# Mutational analysis of a minibinder against LptA

The target was the lipopolysaccharide export system protein LptA from Pseudomonadota.

Target sequence: MKNLRIYSVFLLIVSGSPLHSIDKPDNQQPLQIDANSIQHNDARAVTKFIGNVVLIRGDLTLKGDSLILNQTEDGLSFGRVMGSPAVFQTRRTVEDGWVKGEALELDYDERNSTFLLKGNARLVRLEKGKIKEEVSGDELSYNSDSEVYKAITEPGETRTRMTVIPKPSDE

Starting binder sequence: NNPPKYEMKPVVDGDILSADVTADGKVIAKFSIDLKKGKPIIEFKVGQNLNAIQFYYDEFLEIAEELAQ

In silico complex, binder last:
């Protein structure tokens, strides 16, 4: 590490954002997890985080009451977040947009770029801080690479509902 | 400002009913259901016309109910 160069460049580079702030994959960013307590099982390579859990990796944020985290040998993560609700947000690959989701159980599969939402599931797309679309149902998934929603409705369960947030009529 | 032309073409292959919904020939949603299990699936990309997708999804489910009898 170049100490003198880092100090000067840090003041200028940190103030100057990169042109492509989302061009690095989230799986190459530091993994940061806060929780009230941690239980690690060395034999299973599984860590359980309990209480006010917040996970951040790049543009991905996960929050909930508990998180069970497993990492594969290649450093890719699988996480299960439980909460009332468990929530996530991630940046879209284009535009200055975000996708947020919530459910009782949230499974994040980094290898497949998939968020699976079970129980009172809701997904929203935001653009400039405003909700532009909303999907709700029993079980939803979002693939952040393909930007595809998927909804599955069990027979006799709550129907999948899709809502477009209407613009004011005089616009 | 003409609305797109929407179409849905359902297809049965074995126990699977599926359909693509198109807007001016472009696929905006894909529906499928296993007629024996009754688990319908909707897939669509971000930013599509959700009102249109919901309308055709309701039609798709009606077709599935008729076929499952």
């Amino acid at each position: 590490m170049k100490n003198l160069r880092i100090y000067s460049v840090f003041l200028l580079i940190v103030s100057g954002s990169p042109l492509h702030s989302i061009d690095k994959p989230d799986n190459q960013q530091p993994l940061q997890i806060d929780a009230n307590s941690i239980q690690h099982n060395d034999a299973r390579a599984v860590t359980k985080f309990i209480g006010n859990v917040v996970l951040i990796r790049g543009d991905l944020t996960l929050k909930g009451d508990s998180l069970i985290l497993n990492q594969t040998e290649d450093g890719l993560s699988f996480g299960r977040v439980m909460g009332s609700p468990a929530v996530f947000q991630t940046r879209r690959t284009v535009e200055d947009g975000w996708v947020k989701g919530e459910a009782l159980e949230l499974d994040y599969d980094e290898r497949n770029s998939t968020f699976l939402l079970k129980g009172n599931a809701r997904l929203v797309r935001l653009e400039k801080g405003k909700i532009k679309e909303e999907v709700s149902g029993d079980e939803l998934s979002y693939n952040s690479d393909s930007e595809v929603y998927k909804a599955i409705t069990e027979p006799g369960e709550t129907r999948t509902r899709m809502t477009v947030i209407p613009k004011p009529s005089d616009e | 400002n003409n609305p797109p032309k929407y179409e849905m073409k359902p297809v049965v292959d074995g126990d699977i009913l599926s359909a693509d919904v198109t807007a001016d020939g472009k696929v905006i949603a894909k529906f499928s259901i296993d007629l024996k299990k009754g688990k319908p699936i909707i897939e669509f990309k971000v930013g599509q016309n959700l009102n249109a997708i919901q309308f055709y999804y309701d039609e798709f489910l009606e077709i599935a109910e008729e076929l499952a009898q």

All structures and binding effects described here were computed, not measured.

## Round 1

Pro40Asp, Ile41Glu and Ile42Leu altered the binder's fifth strand, where Pro40 and Ile42 formed backbone hydrogen bonds with target Thr153 and Ala151, and Ile41 lay against target Lys150. The variant was predicted to engage LptA far more strongly than the starting design, and became the reference.

The backbone pairing survived, Glu41 contacted target Ile152, and Leu42 nestled against target Ala151, Thr160 and Met162. Binder Tyr57 also reached the latter two. Fuller packing may explain the gain, although no mutation was isolated.

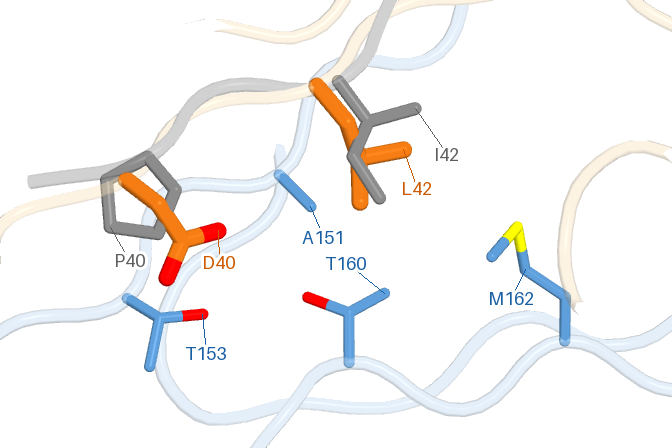
Ile42Leu and Pro40Asp (old side chains gray, new orange) with target Ala151, Thr153, Thr160 and Met162 (blue). Throughout, dashed lines are the polar contacts of just the one model drawn; the text counts only contacts that most of the models share.

## Round 2

Phe44Met replaced a strand residue lying against target Val135, Tyr149 and Met162, and Lys45Gln a loop residue touching target Val148. Together, they were predicted to compromise binding severely.

Met44 kept the same neighbors, while Gln45 only grazed LptA. A flexible thioether may fill this hydrophobic site less well than a ring, but either mutation could have been responsible.

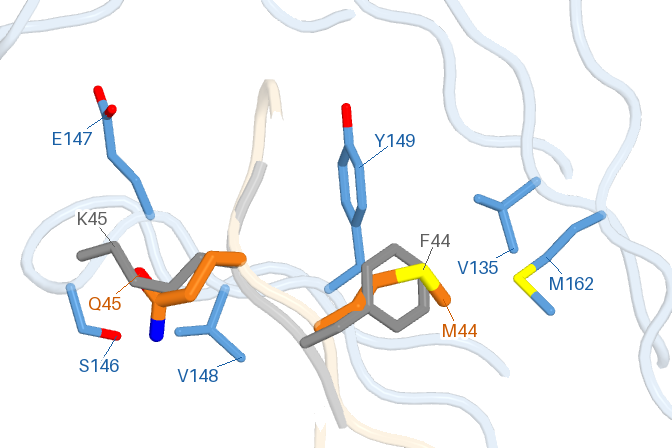
Phe44Met and Lys45Gln with target Val135, Val148, Tyr149 and Met162.

## Round 3

Asp40Leu changed the backbone partner of target Thr153, and Glu65Leu a helix residue salt-bridged to target Arg159. In the modelled complex, the variant bound far less favorably than the reference.

Leu40 still paired with Thr153, but Leu65 had no stable contact, and binder Gln54, Tyr57 and Leu61 lost interactions. Removing the acidic groups may have loosened the helix from the target.

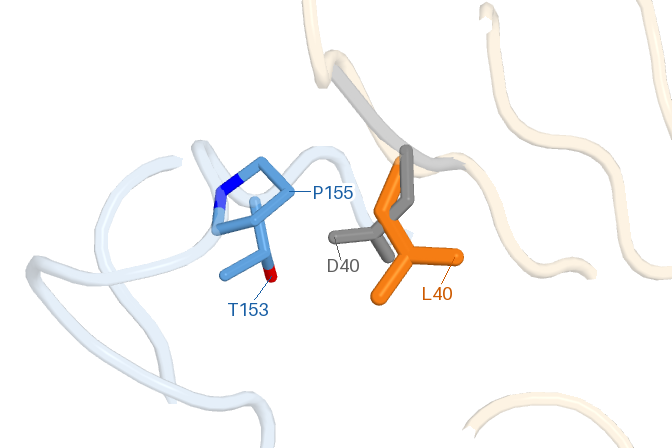
Asp40Leu with target Thr153 and Pro155.

## Round 4

Phe44Leu removed the ring contacting target Val135, Tyr149 and Met162, and Glu65Asp shortened the acid bridging to target Arg159. In predicted binding, the reference held a large advantage.

Leu44 no longer reached Val135, and Asp65 lost the salt bridge, suggesting that both side chains were too short.

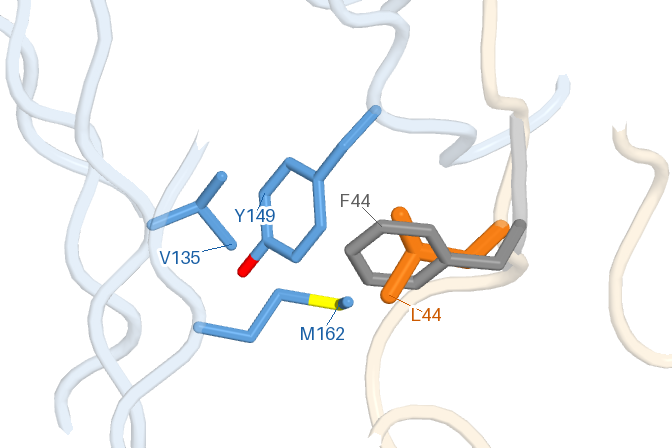
Phe44Leu with target Val135, Tyr149 and Met162.

## Round 5

Glu41Ile and Glu43Asp changed strand residues touching target Ile152, Val148 and Lys150, while Tyr57Val replaced a helix residue covering target Thr160 and Met162. According to the prediction, the binder became much worse at holding LptA.

Ile41 and Asp43 contacted Lys150, but Val57 scarcely reached Met162, and binder Leu42 lost packing. New salt bridges from binder Asp40 and Asp43 apparently could not offset the thinner hydrophobic contact.

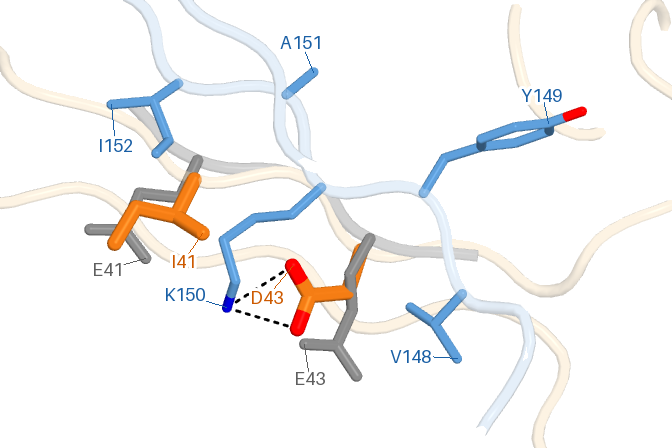
Glu43Asp and Glu41Ile with target Val148, Lys150 and Ile152.

## Round 6

Gly38Met added a side chain where the binder skimmed target Thr153 and Pro155, and Glu43Gln neutralized a residue against target Val148 and Lys150. The variant was predicted to engage LptA more strongly than the reference, and replaced it.

Met38 remained peripheral, Gln43 still touched Lys150, and binder Asp40 gained a salt bridge to target Arg159. The benefit may therefore have been indirect, although that bridge had not sufficed in round 5.

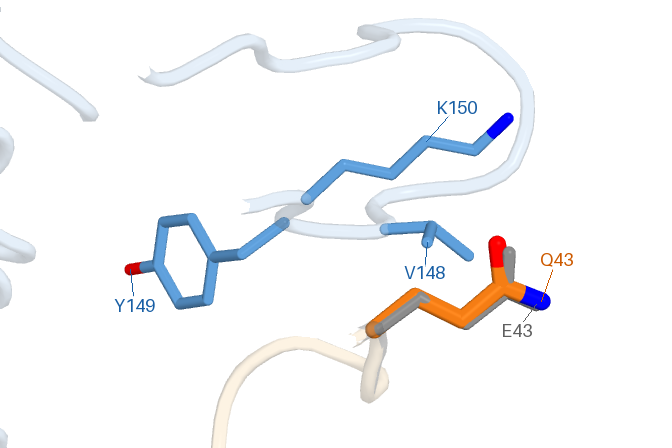
Glu43Gln with target Val148, Tyr149 and Lys150.

## Round 7

Asp40Ser removed the carboxylate paired with target Arg159, and Gln43Ala trimmed a residue touching target Lys150. The computation indicated that these mutations would greatly compromise binding.

Ser40 kept its backbone bond to target Thr153, and Ala43 still touched Lys150. The missing salt bridge was the likeliest cause.

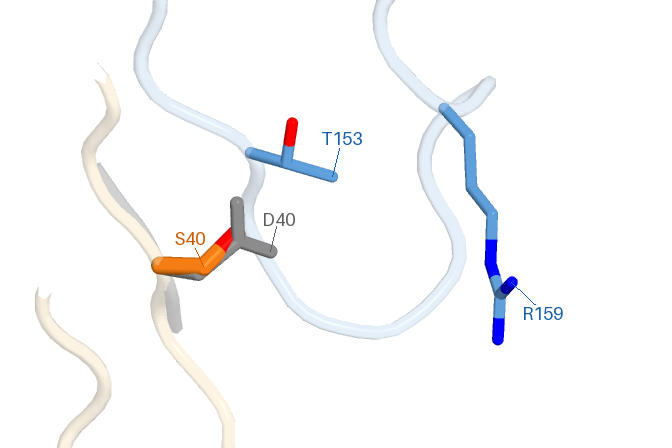
Asp40Ser with target Thr153 and Arg159.

## Round 8

Asn2Ser and Gln48Pro altered binder loops, where Asn2 had no stable contact and Gln48 brushed target Glu133. In the modelled complex, the variant bound more favorably than the reference, and both mutations were carried forward.

Neither new residue held a steady contact. Elsewhere, binder Met38, Lys39 and Asp40 gained interactions with target Arg159, Pro155 and Thr153, respectively, while others lapsed. Proline may have stiffened the loop before the helix, but the contacts offered no direct explanation.

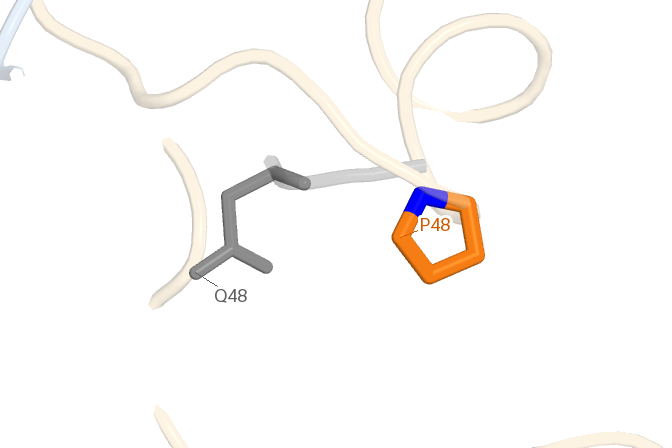
Gln48Pro, with the old binder laid onto the new pose and no target residue close enough to draw.

## Round 9

Asp40Ala removed a side chain bonded to target Thr153 and Arg159, and Leu42Val shortened one against target Thr160 and Met162. Predicted binding favored the reference by a wide margin.

Both backbone pairings persisted, but Ala40 lost the side-chain bonds and Val42 fell short of Thr160. Strand pairing alone seemed insufficient.

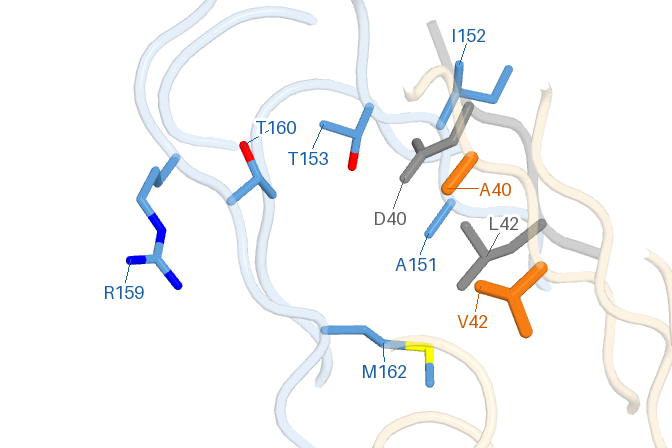
Leu42Val and Asp40Ala with target Thr153, Arg159, Thr160 and Met162.

## Round 10

Leu42Ile moved the branch point of a side chain touching target Thr160 and Met162, while Gln54Ile replaced a helix residue hydrogen-bonded to the Met162 backbone. The prediction made this binder much worse at holding LptA.

Ile42 kept its neighbors, and Ile54 touched Met162 without the hydrogen bond. Losing that polar anchor probably mattered, though isoleucine may also fit position 42 less well.

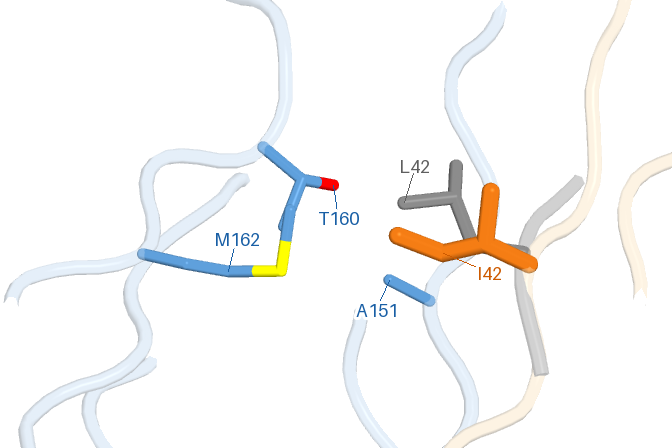
Leu42Ile with target Ala151, Thr160 and Met162.

## Round 11

Met38Gly reverted a residue whose backbone bonded to target Arg159, and Val46Gln changed a loop residue against target Arg125, Glu133 and Tyr149. The variant was predicted to engage LptA far less strongly than the reference.

Gln46 hydrogen-bonded to target Arg92 and Tyr149, but Gly38 lost its bond, and binder Lys39 and Asp40 lost contacts. A more flexible strand or the cost of burying an amide could explain the decline.

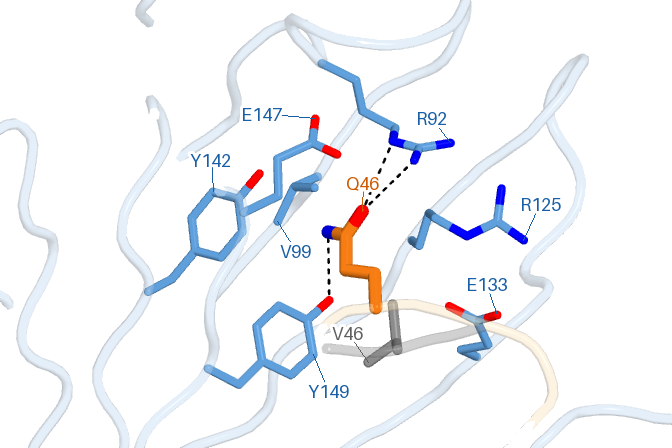
Val46Gln with target Arg92, Arg125, Glu133 and Tyr149.

## Round 12

Asp40Asn neutralized the partner of target Arg159, and Phe44Trp enlarged the ring against target Val135, Tyr149 and Met162. With both mutations, binding was expected to be severely compromised.

The binder could not be placed reliably, leaving its contacts unknown. Lost charge pairing and crowding by the indole were both plausible causes.

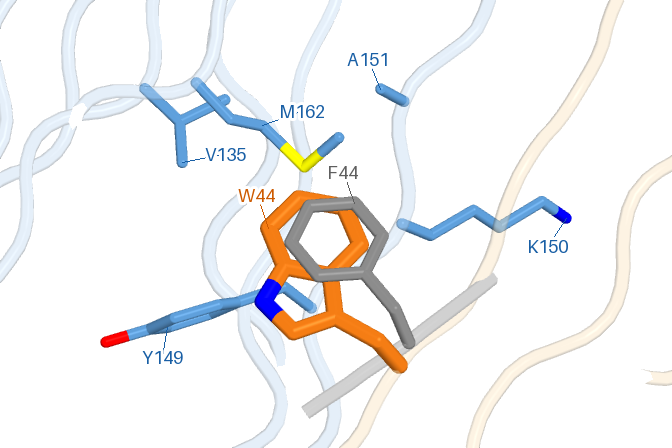
Phe44Trp with target Val135, Tyr149 and Met162.

## Round 13

Leu42Arg put a charge where leucine touched target Thr160 and Met162, and Val46Leu enlarged the residue against target Arg125, Glu133 and Tyr149. The modelled variant bound far less favorably than the reference.

The binder shifted. Leu46 kept its neighbors, while Arg42 bonded to the Thr160 backbone and left Met162, suggesting that this site prefers a nonpolar side chain.

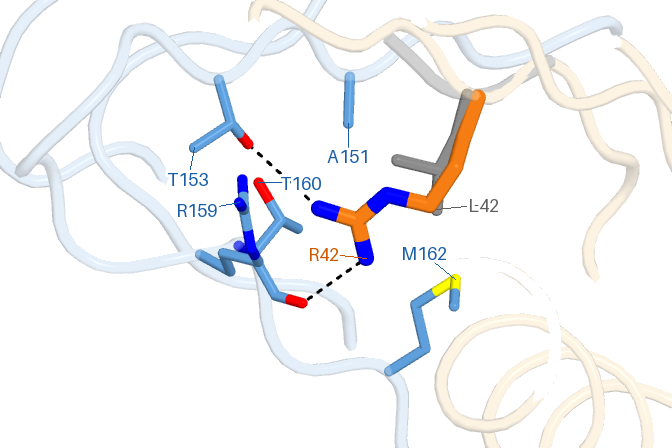
Leu42Arg with target Ala151, Thr160 and Met162.

## Round 14

Asp40Pro, Val46Ile and Ile53Val changed residues whose partners included target Arg159, Tyr149 and Met162, respectively. In predicted binding, the advantage lay heavily with the reference.

No dependable arrangement emerged. Proline could not have kept the salt bridge, and Val53 may have covered Met162 less fully, but these effects were not separated.

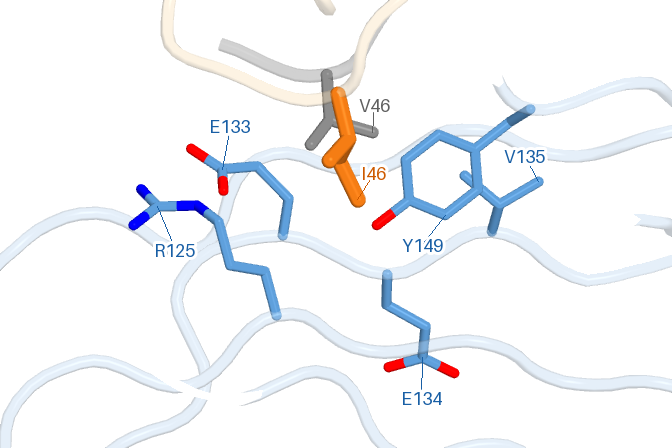
Val46Ile with target Arg125, Glu133 and Tyr149.

## Round 15

Asn51Met and Gln54Val replaced helix amides that touched target Val164 and Met162, respectively. According to the prediction, they left the binder much worse at holding LptA.

The binding geometry was uncertain. Valine cannot reproduce the side-chain hydrogen bond of Gln54, a possible cause shared with round 10.

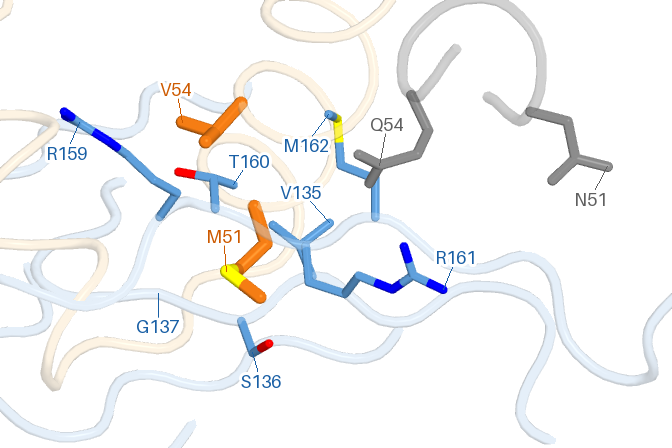
Gln54Val and Asn51Met, laid onto the earlier design's pose, with target Thr160, Arg161 and Met162.

## Round 16

Lys45Glu reversed a charge beside target Val148, and Ile53Tyr enlarged a helix residue against target Met162. The variant was predicted to engage LptA far less strongly than the reference.

No trustworthy contacts were available to explain this. Tyrosine may have crowded Met162, or glutamate may have been repelled by target Glu147.

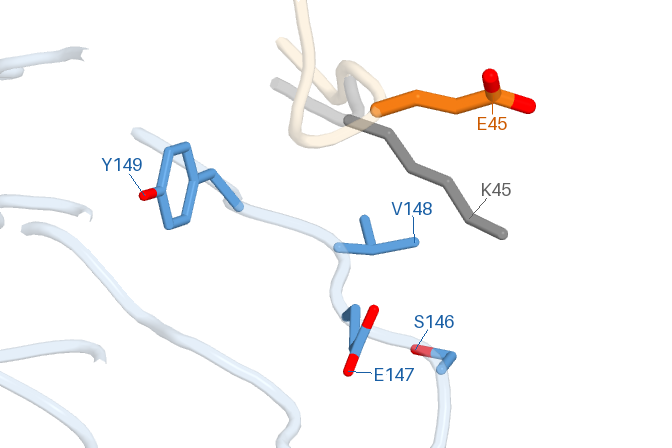
Lys45Glu with target Ser146, Glu147 and Val148.

## Round 17

Asp40Lys reversed the charge facing target Arg159, while Val46Leu and Ile53Leu altered residues against target Tyr149 and Met162, respectively. The computation suggested that this combination would badly compromise binding.

Both leucines kept their contacts, whereas Lys40 retained target Thr153 but lost Arg159. Replacing an ion pair with like charges was the most plausible cause.

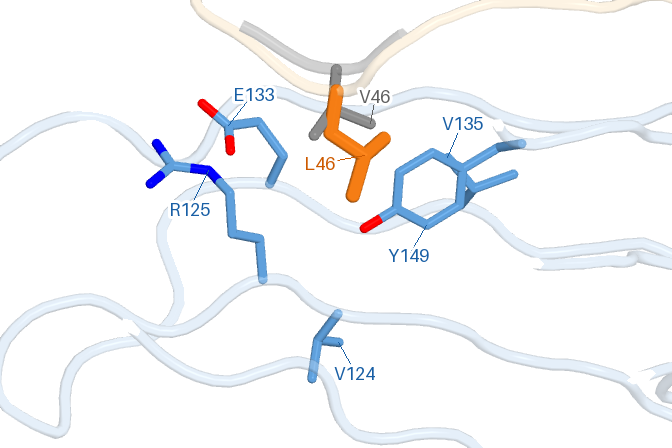
Val46Leu with target Arg125, Glu133 and Tyr149.

## Round 18

Glu41Thr changed the residue against target Ile152, and Gln54Arg the one bonded to the backbone of target Met162. In the model, the variant bound far less favorably than the reference.

Its position on LptA was unresolved. Arginine may have been too long to keep the bond, or unwelcome near target Arg161, although Thr41 could also have contributed.

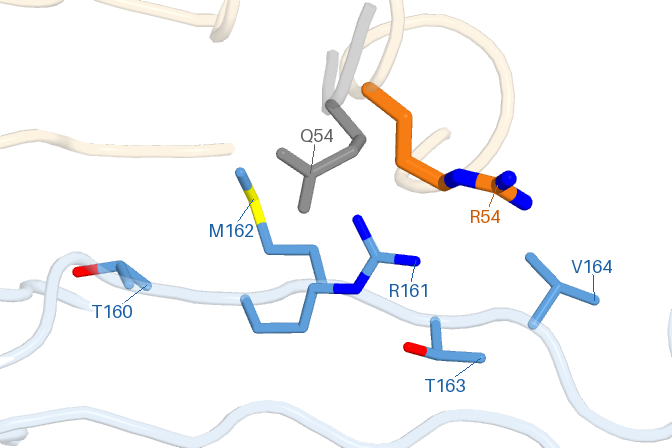
Gln54Arg, laid onto the earlier design's pose, with target Arg161, Met162 and Val164.

## Round 19

Asp40Ser replaced the acid engaging target Thr153 and Arg159, and Asn51Lys a helix residue touching target Val164. Predicted binding strongly favored the reference.

Ser40 kept only its backbone pairing, Lys51 hardly reached Val164, and binder Leu42 left target Met162. As in round 7, the lost salt bridge probably contributed.

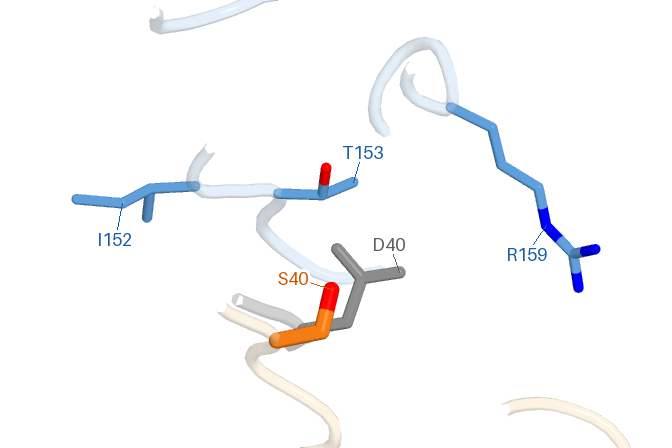
Asp40Ser with target Ile152, Thr153 and Arg159.

## Final design and target preferences

The round 8 design was the best overall and was predicted to bind far better than the start, with a confidently modelled interface. It carried Asn2Ser, Gly38Met, Pro40Asp, Ile41Glu, Ile42Leu, Glu43Gln and Gln48Pro.

Final binder sequence: NSPPKYEMKPVVDGDILSADVTADGKVIAKFSIDLKKMKDELQFKVGPNLNAIQFYYDEFLEIAEELAQ

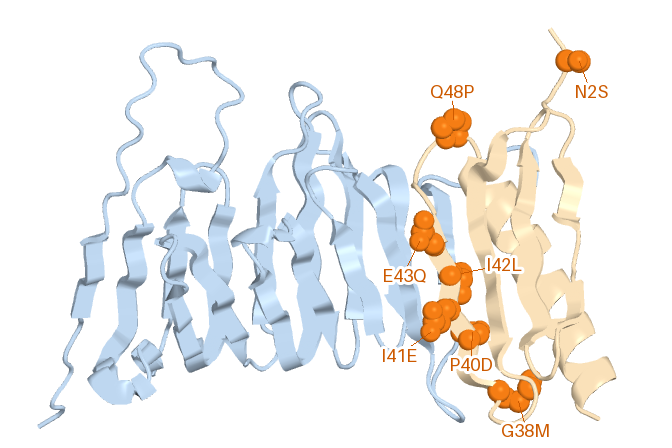
The final complex, with the target pale blue, the binder pale orange and side chains differing from the start as orange spheres.

Because mutations always came in groups, the preferences of single positions remained inferences. The predictions favored a binder strand pairing through positions 40, 42 and 44 with target Thr153, Ala151 and Tyr149. Along it, they favored aspartate at 40 to meet target Arg159, leucine at 42 and phenylalanine at 44 around target Met162, and a compact valine at 46 in the following loop. On the binder helix, they favored Ile53 and Tyr57 covering the same methionine, with Gln54 bonding to its backbone.

The predictions disfavored variants that removed the acid at 40, shortened or charged position 42, replaced the phenyl ring at 44, or gave up the amide at 54. New polar bonds elsewhere did not compensate when this core was disturbed.